# Reshaping a helical minibinder against a Pvc16 N-terminal domain

Target, Pvc16 N-terminal domain-containing protein: MDPLILHKVQQTLQALIERRVLALDNDSEREIELSFVAPDESFVSELSTRPVINCYLIGIAEDRSRRRSDPVRAVINDQKTSSTIYQEPRYVDISYMLTVWSKDKTGSALIEHMLIGYLITGLGYFDFLPTDLQQAFQLNTDPFGIRMTLFGSEHSEKVTGQVWQAMGSTPKPSLMLSLSIPVTIAEPGAVSVVREIDRAMEHH
Starting binder, a 74-residue minibinder: SEAETERLMAEFYRGVQQLGDPAFVRKLIRLFERGRLERVARRDPQVRELYDVMQRLRGNPRFQAELERMLAAQ

Computed backbone of the complex, before any changes:
């Protein structure tokens, strides 16, 4: 198990947002910042003149819905010549509260609506965190993948109100981005198909 | 040299293809022209590979003409 898996997920998510969300902004003079700190009073007091997309990790829980009852999974290669046996992992669901911030005196709400639109357009396309991008950050979750769910409606309704109360600020529009991460991936081949085949062949 | 330029241009095109998003590539080109690409390159290894190649091509007329063409693309 990789103890840095959440760290690498944050790096990967940051790269994804820069590539697919911030790239939608065609204004050559505007620079949009990305922040992962809590959007509390300190964050608000330190806002610059640049618009900010804030990605606050607000929740961590086990994702029991993804775990299959079968304790092993067989994965057939593309050529259909071999099978790799994996132990079924445990999954952790992490939730990011995505919020948008602008200090523009006359158009802050308009810019904030624009940033929300970029988030929906750029992130709403993905069911999984792209595997090529994971590999760039030395993150390997194959064959299970990291499932992405934008609009995690159940958590956003309940948690957002309590979070805004704790931060002491007026509620802002927010998006909940959930990532379901396989965290207990065992080495493939610990449950070897070859050994079962070899045992069968040895009885002859 | 001409051979070196050919090699670096091929690496540049491979890096662009690896990123696979014309809108993102145009944004990177604009950042490069303003000297602001290094911050993204620190965070993103594939952007860093592309940035290193672009730095070595800096001032090359073929490269400059290609960047202008890519920014003008629709």
């Amino acid at each position: 198990m990789d103890p840095l898996i959440l760290h690498k997920v944050q790096q990967t998510l940051q790269a994804l947002i820069e590539r697919r969300v911030l790239a939608l902004d065609n204004d050559s003079e505007r620079e949009i910042e990305l922040s992962f700190v809590a959007p509390d009073e300190s964050f608000v007091s330190e806002l610059s003149t640049r618009p900010v997309i804030n990605c606050y990790l607000i929740g961590i829980a086990e994702d029991r819905s993804r775990r299959r009852s079968d304790p092993v999974r067989a994965v057939i290669n593309d050529q259909k010549t071999s099978s790799t046996i994996y132990q079924e992992p445990r999954y952790v669901d992490i939730s990011y509260m995505l919020t948008v911030w602008s200090k523009d005196k006359t158009g802050s709400a308009l810019i904030e609506h624009m940033l929300i639109g970029y988030l929906i357009t750029g992130l709403g396309y993905f069911d999984f965190l792209p595997t090529d991008l994971q590999q760039a950050f030395q993150l390997n979750t194959d064959p299970f993948g990291i499932r992405m769910t934008l609009f995690g409606s159940e958590h956003s309704e309940k948690v957002t109100g309590q979070v805004w109360q704790a931060m002491g600020s007026t509620p802002k529009p927010s998006l909940m981005l959930s990532l379901s991460i396989p965290v207990t991936i065992a080495e493939p081949g610990a449950v070897s198909v070859v050994r079962e085949i070899d045992r069968a062949m040895e009885h002859h | 040299s001409e051979a070196e330029t050919e090699r670096l241009m091929a690496e540049f095109y491979r890096g662009v293809q690896q990123l696979g998003d014309p809108a993102f590539v145009r944004k990177l080109i604009r950042l490069f022209e303003r000297g602001r690409l290094e911050r993204v390159a620190r965070r993103d290894p594939q952007v860093r590979e592309l940035y290193d190649v672009m730095q070595r091509l800096r001032g090359n007329p073929r490269f400059q003409a290609e960047l202008e063409r890519m920014l003008a693309a629709q």

## The site and the first contacts

The target comes from Gammaproteobacteria, and the sequence above may be only one domain of it. Every structure here is modelled and every verdict on binding is computed from the model; nothing has been measured.

The binder meets a mixed surface. One part is helical, with target residues Q14, A15, E18, R19, L22 and A23 alongside L133, A136 and F137. The other is a loop, D25 to I32, rich in acidic residues, with E33 on a strand and R50 nearby.

In the starting model, binder F24, on helix 2, rests against target E18, R19 and A23. Binder R34, also on helix 2, hydrogen-bonds to the backbone of target S28 and forms a salt bridge with target E29. Binder R43 pairs with target E18, binder D44 with target R19, and binder D21 with target R20. Binder P45 and Q46 sit by target F137 and A136. One pairing looks awkward: binder R39 lies near target R50, another positive charge.

Each round below edits the reference, meaning the best design so far.

## Helix 2 over the target's helix and loop

Round 1 makes the edit A23F/F24Q. Annotation: predicted to be affinity-reducing. Both positions are on helix 2. In the reference, A23 only grazes target A23, while F24 makes the broad contact with target E18, R19 and A23. The edited interface is not modelled with confidence, so the new contacts can't be read. A likely factor is that glutamine puts a polar group where an aromatic ring was. The reference stays.

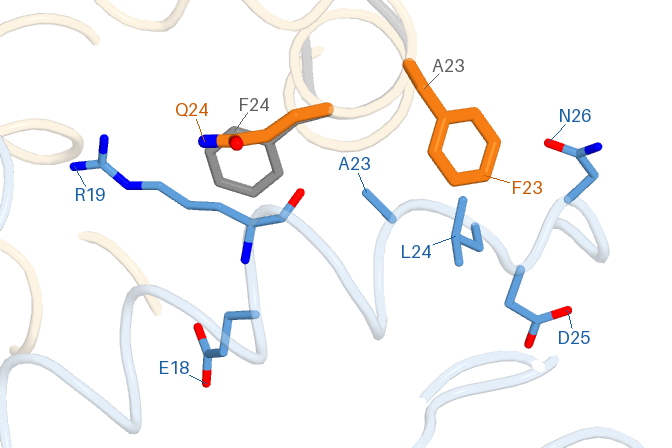
A23F/F24Q laid onto the earlier pose, near target E18, R19 and A23, with the old side chains gray, the new ones orange and the target's residues blue. Only one of the repeated predictions is pictured each time, with dashes for its possible hydrogen bonds; the discussion ignores those that don't recur across predictions.

Round 2 makes the edit L19Y/R34Y. Under this variant, interaction with the target is predicted to be disfavoured. L19, on helix 1, has only a marginal contact with target R19. R34 has more to lose: its hydrogen bond to the backbone of target S28 and its salt bridge with target E29. Tyrosine is neutral and cannot replace that salt bridge, which probably contributes, though the model of the variant is too uncertain to show what happens. The reference is unchanged.

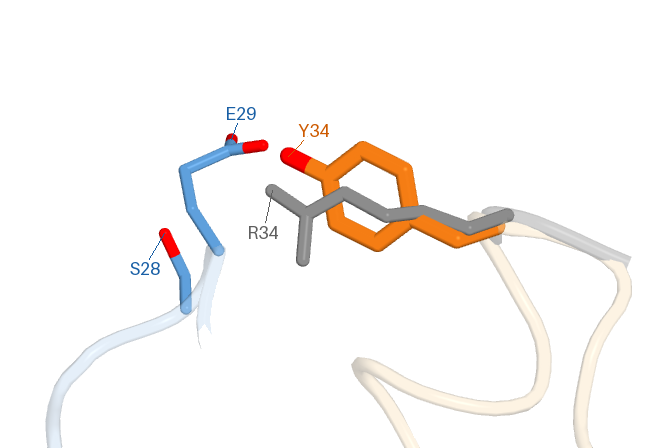
R34Y laid onto the earlier pose, beside target S28 and E29.

## Helices 1, 3 and 4

Round 3 makes the edit L19M/Q46H. With it, the binder is expected to bind the target worse. Q46, on helix 4, hydrogen-bonds to target R19 and rests against target A136; L19 again contributes little. No reliable arrangement emerges for either new side chain, so the contacts do not explain the result. The reference stays.

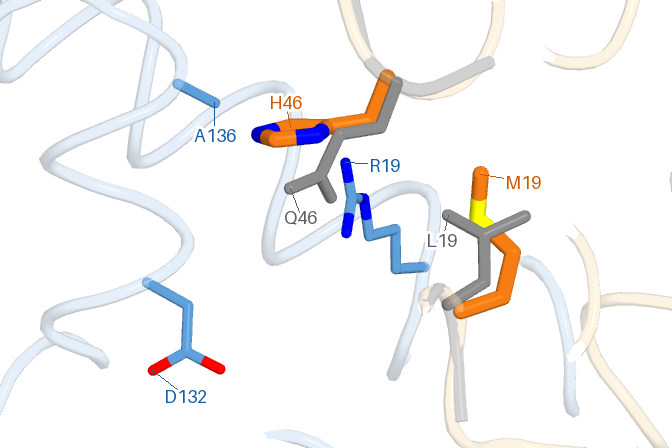
L19M/Q46H laid onto the earlier pose, near target R19, D132 and A136.

Round 4 makes the edit L19H/R43M. It is predicted to be unfavorable for binding. R43, on helix 3, forms a salt bridge with target E18. Methionine carries no charge, so losing that pairing is a plausible cause, but L19 changes too and the variant's interface is not confidently placed. The reference still stands.

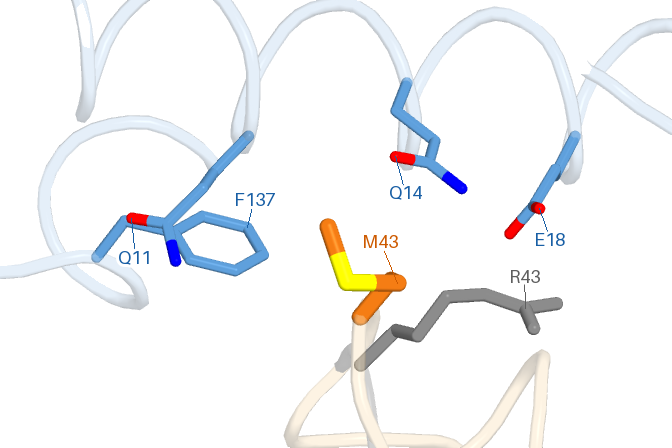
R43M near target Q11, Q14, E18 and F137.

## From helix 2 across to helix 4

Round 5 makes the edit K27W/Q46F. Annotation: predicted to be strongly affinity-enhancing. On helix 2, K27 touches only target L22, whereas W27 spreads over target E18, L22 and A23. On helix 4, F46 gives up the hydrogen bond to target R19 but keeps its place against target A136. Elsewhere, binder R30 and R34 gain hydrogen bonds to the backbone of target D25 and R30 respectively, L31 settles against target E31, and R39 is no longer close to target R50. The larger aromatic surface at 27 probably helps, but the two edits cannot be separated. Both carry forward in the new reference.

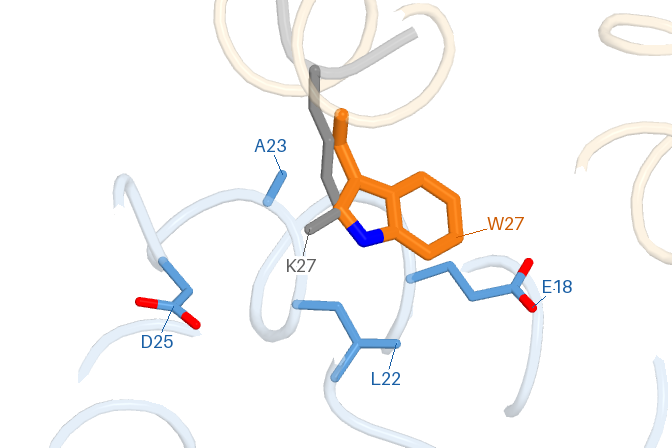
K27W beside target E18, L22, A23 and D25.

Round 6 makes the edit R30T/R36N/Q74Y. Under this variant, interaction with the target is predicted to be strongly disfavoured. R30, on helix 2, hydrogen-bonds to the backbone of target D25. R36, on helix 3, forms a salt bridge with target E31, despite having target R50 nearby. Q74, at the chain's end, only brushes target N26. The edits remove two positive charges facing an acidic loop, a reasonable suspect, although the new interface is not resolved. The reference from round 5 stays.

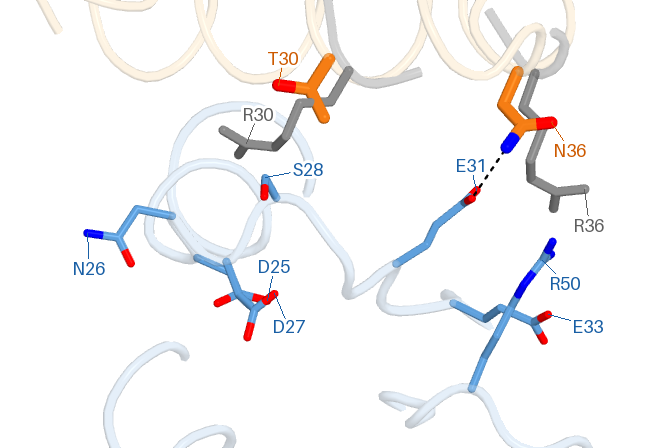
R30T/R36N near target D25, S28, E31, E33 and R50.

Round 7 makes the edit L31R/R39E/M70I. With it, the binder is expected to bind the target better. At the end of helix 2, L31 leans on target E31, and R31 replaces that with a salt bridge to the same residue. Positions 39, on helix 3, and 70, on helix 5, have no lasting contact before or after. Binder A23 also comes to rest against target A23. Opposite charges meeting at 31 offer the clearest explanation, without proving that the other edits are idle. All three join the reference.

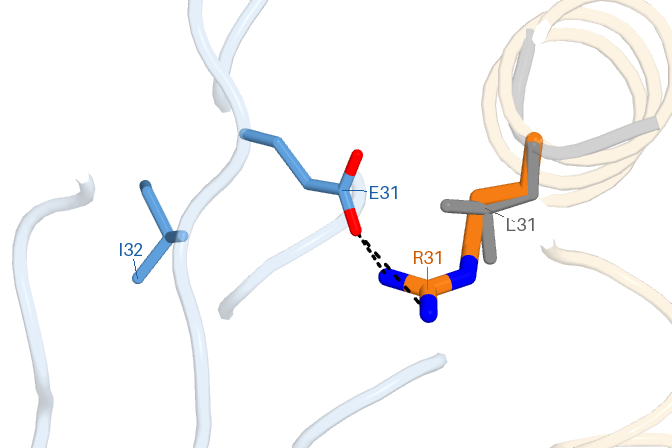
L31R beside target E31 and I32.

Round 8 makes the edit W27K/E39R, returning both positions to their starting residues. It is predicted to be highly unfavorable for binding. W27 covers target E18, L22 and A23; E39 has no steady contact. The variant's pose is uncertain, but the loss of the large aromatic side chain is a likely contributor. The reference keeps W27 and E39.

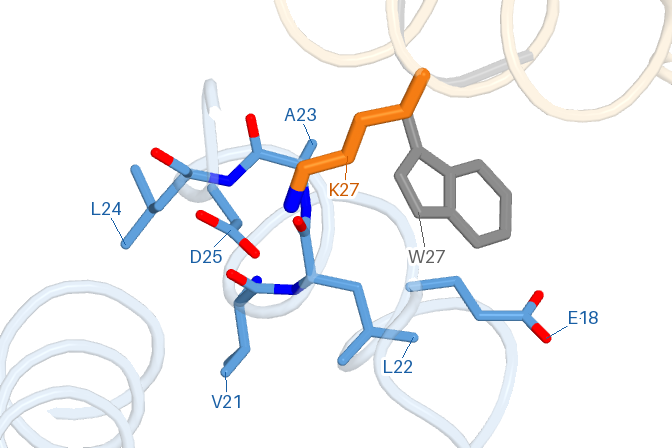
W27K laid onto the earlier pose, near target E18, L22 and A23.

## The acidic loop and the aromatic at 24

Round 9 makes the edit R34E/F46S. Annotation: predicted to be strongly affinity-reducing. In the reference, R34 forms a salt bridge with target E31 and hydrogen-bonds to the backbone of target S28 and R30. E34 instead places a negative charge near target E31, and repulsion there probably hurts. S46 trades contact with target A136 for a hydrogen bond to target R19. Binder R36 also loses its salt bridge with target E33. The reference stays.

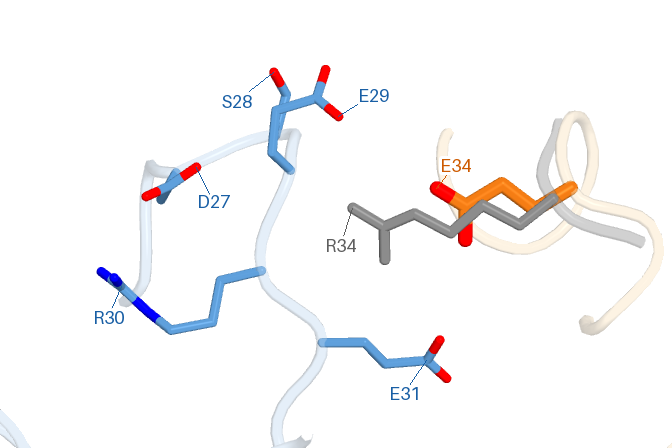
R34E beside target S28, E29, R30 and E31.

Round 10 makes the edit F24M/D44E. Under this variant, interaction with the target is predicted to be strongly disfavoured. F24 holds its contact with target E18, R19 and A23. D44, in the loop before helix 4, pairs with target R19 while sitting near the like-charged E18. Glutamate keeps the negative charge but is longer; methionine gives up the aromatic ring. Neither new contact is modelled reliably, so the cause remains open. The reference is retained.

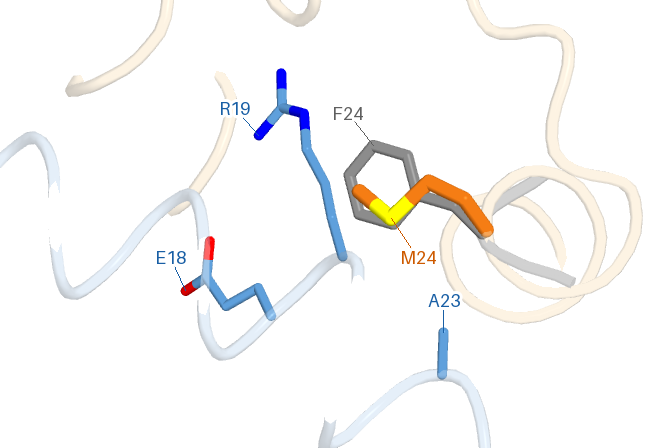
F24M laid onto the earlier pose, near target E18, R19 and A23.

Round 11 makes the edit D21E/R34M. With it, the binder is expected to bind the target much worse. D21, in the loop before helix 2, now makes only slight contact with target R19 and R20, and E21 makes none that lasts. M34 loses the salt bridge and both hydrogen bonds of R34, leaving a faint touch on target S28 and E31. A neutral side chain cannot pair with the acidic loop, which probably accounts for part of the drop. The reference does not move.

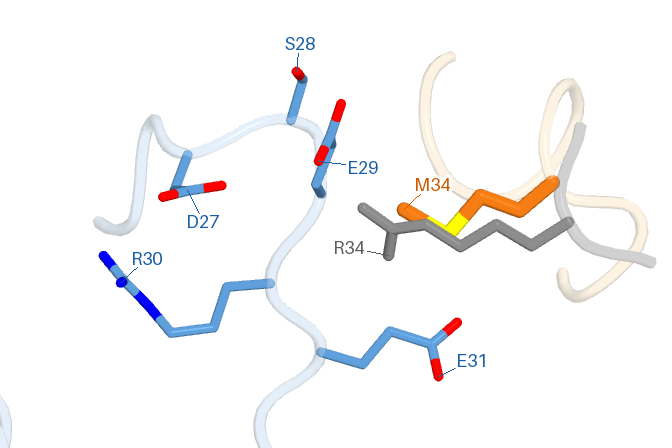
R34M beside target S28, E29, R30 and E31.

Round 12 makes the edit F24Y/R36I. It is predicted to be highly unfavorable for binding. Y24 touches the same target residues as F24: E18, R19 and A23. I36, however, loses the salt bridges of R36 with target E31 and E33, and R34's hydrogen bonds to the loop backbone disappear as well. Lost charge pairing at 36 is the more visible change, though the effect of tyrosine is not isolated. The reference stays.

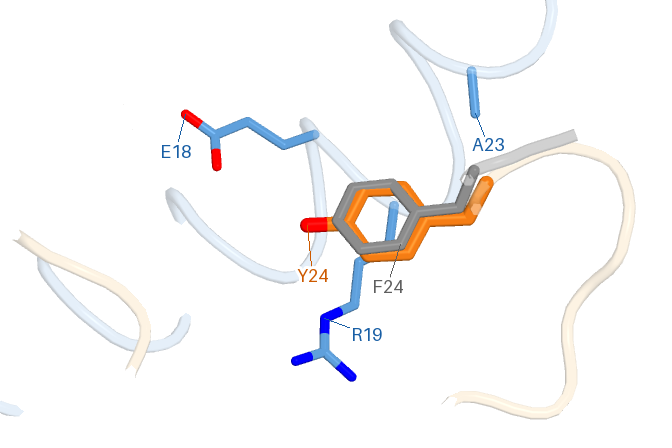
F24Y against target E18, R19 and A23.

## Position 46 and the start of helix 2

Round 13 makes the edit D21G/F46I. Annotation: predicted to be affinity-enhancing. G21 drops the slight contact of D21 with target R19 and R20. I46 stays against target A136, as F46 did. R34 loses its hydrogen bond to the backbone of target R30, and P45 its contact with target A136. The contacts therefore don't explain the gain. Both edits enter the reference.

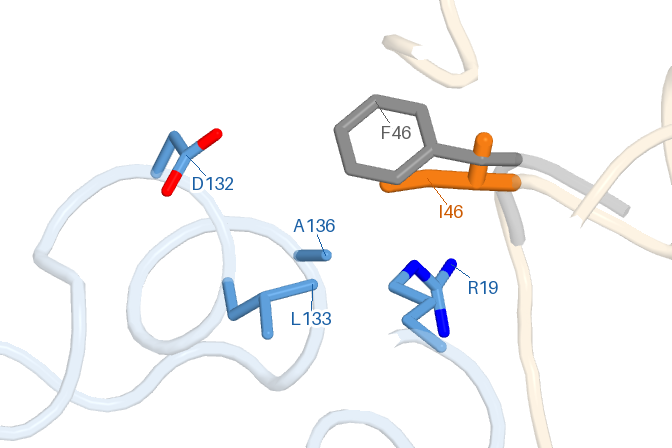
F46I near target R19, D132, L133 and A136.

Round 14 makes the edit A23S/F24L. Under this variant, interaction with the target is predicted to be strongly disfavoured. S23 has only a trace of A23's contact with target A23, and L24 keeps target R19 and A23 but loses E18. Leucine's smaller, non-aromatic side chain may cover the site less well. The reference keeps A23 and F24.

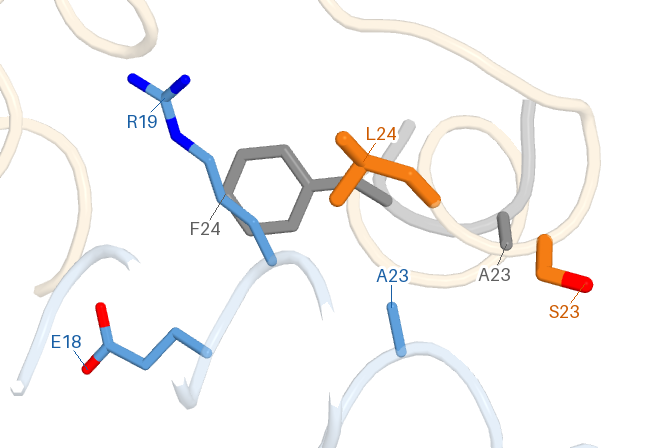
A23S/F24L beside target E18, R19 and A23.

Round 15 makes the edit F24W/V40A. With it, the binder is expected to bind the target much worse. F24 has its usual three partners, while V40, on helix 3, merely grazes target E18. Tryptophan is aromatic too, but bulkier, and may not fit here; the uncertain pose leaves that unsettled. The reference is unchanged.

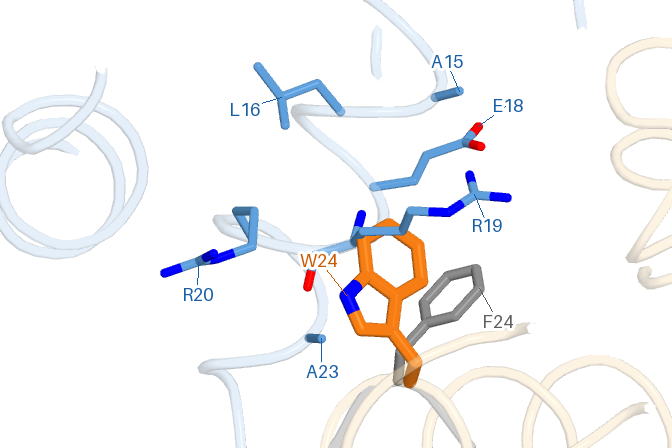
F24W laid onto the earlier pose, near target A15, E18, R19 and A23.

Round 16 makes the edit A23Y/R31S. It is predicted to be highly unfavorable for binding. A23 rests against target A23, and R31 forms its salt bridge with target E31. Serine is uncharged and cannot keep that pairing, a probable part of the loss; tyrosine is also far larger than alanine. Neither new side chain is confidently placed. The reference stands.

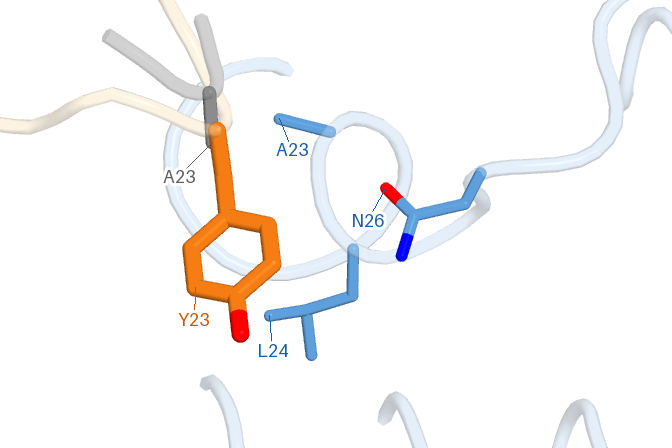
A23Y near target A23, L24 and N26.

## The assembled interface

The design from round 13 is the overall best, predicted to bind far better than the start. It carries D21G, K27W, L31R, R39E, Q46I and M70I.

Final binder: SEAETERLMAEFYRGVQQLGGPAFVRWLIRRFERGRLEEVARRDPIVRELYDVMQRLRGNPRFQAELERILAAQ

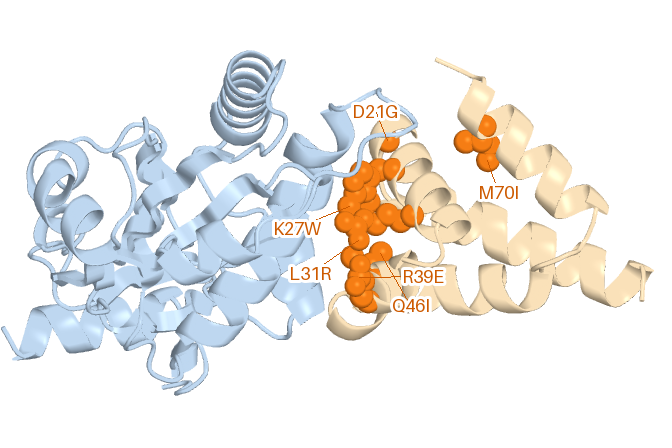
The whole final complex, with the target pale blue, the binder pale orange and the side chains that differ from the start shown as orange spheres.

## What this target wants from a binder

The predictions favor an aromatic patch on helix 2 facing target E18, L22, R19 and A23. Phenylalanine is the best choice seen at 24: glutamine, methionine, tyrosine, leucine and tryptophan all appear in losing rounds, though always with a second edit. Tryptophan is favored at 27, where it arrives in a gain and its reversal to lysine accompanies a large loss. Alanine is favored at 23; phenylalanine, serine and tyrosine there all come with losses.

Facing the acidic loop, they favor positive charge. Arginine at 31, 34 and 36 pairs with target E31, and R36 also reaches E33. Neutral replacements at all three positions, and glutamate at 34, fall in losing rounds. Around the target's helix, keeping R43 opposite E18 and D44 opposite R19 is the cautious choice, though each was tested only once and in company.

At 46, the gains come with hydrophobic side chains, first phenylalanine and then isoleucine, both against target A136; histidine and serine appear in losses. The evidence at 21, 39 and 70 is thinner, since their edits arrived in groups and show little direct contact. Above all, avoid stripping positive charge from the side facing the acidic loop, or trading the aromatics at 24 and 27 for smaller or polar residues.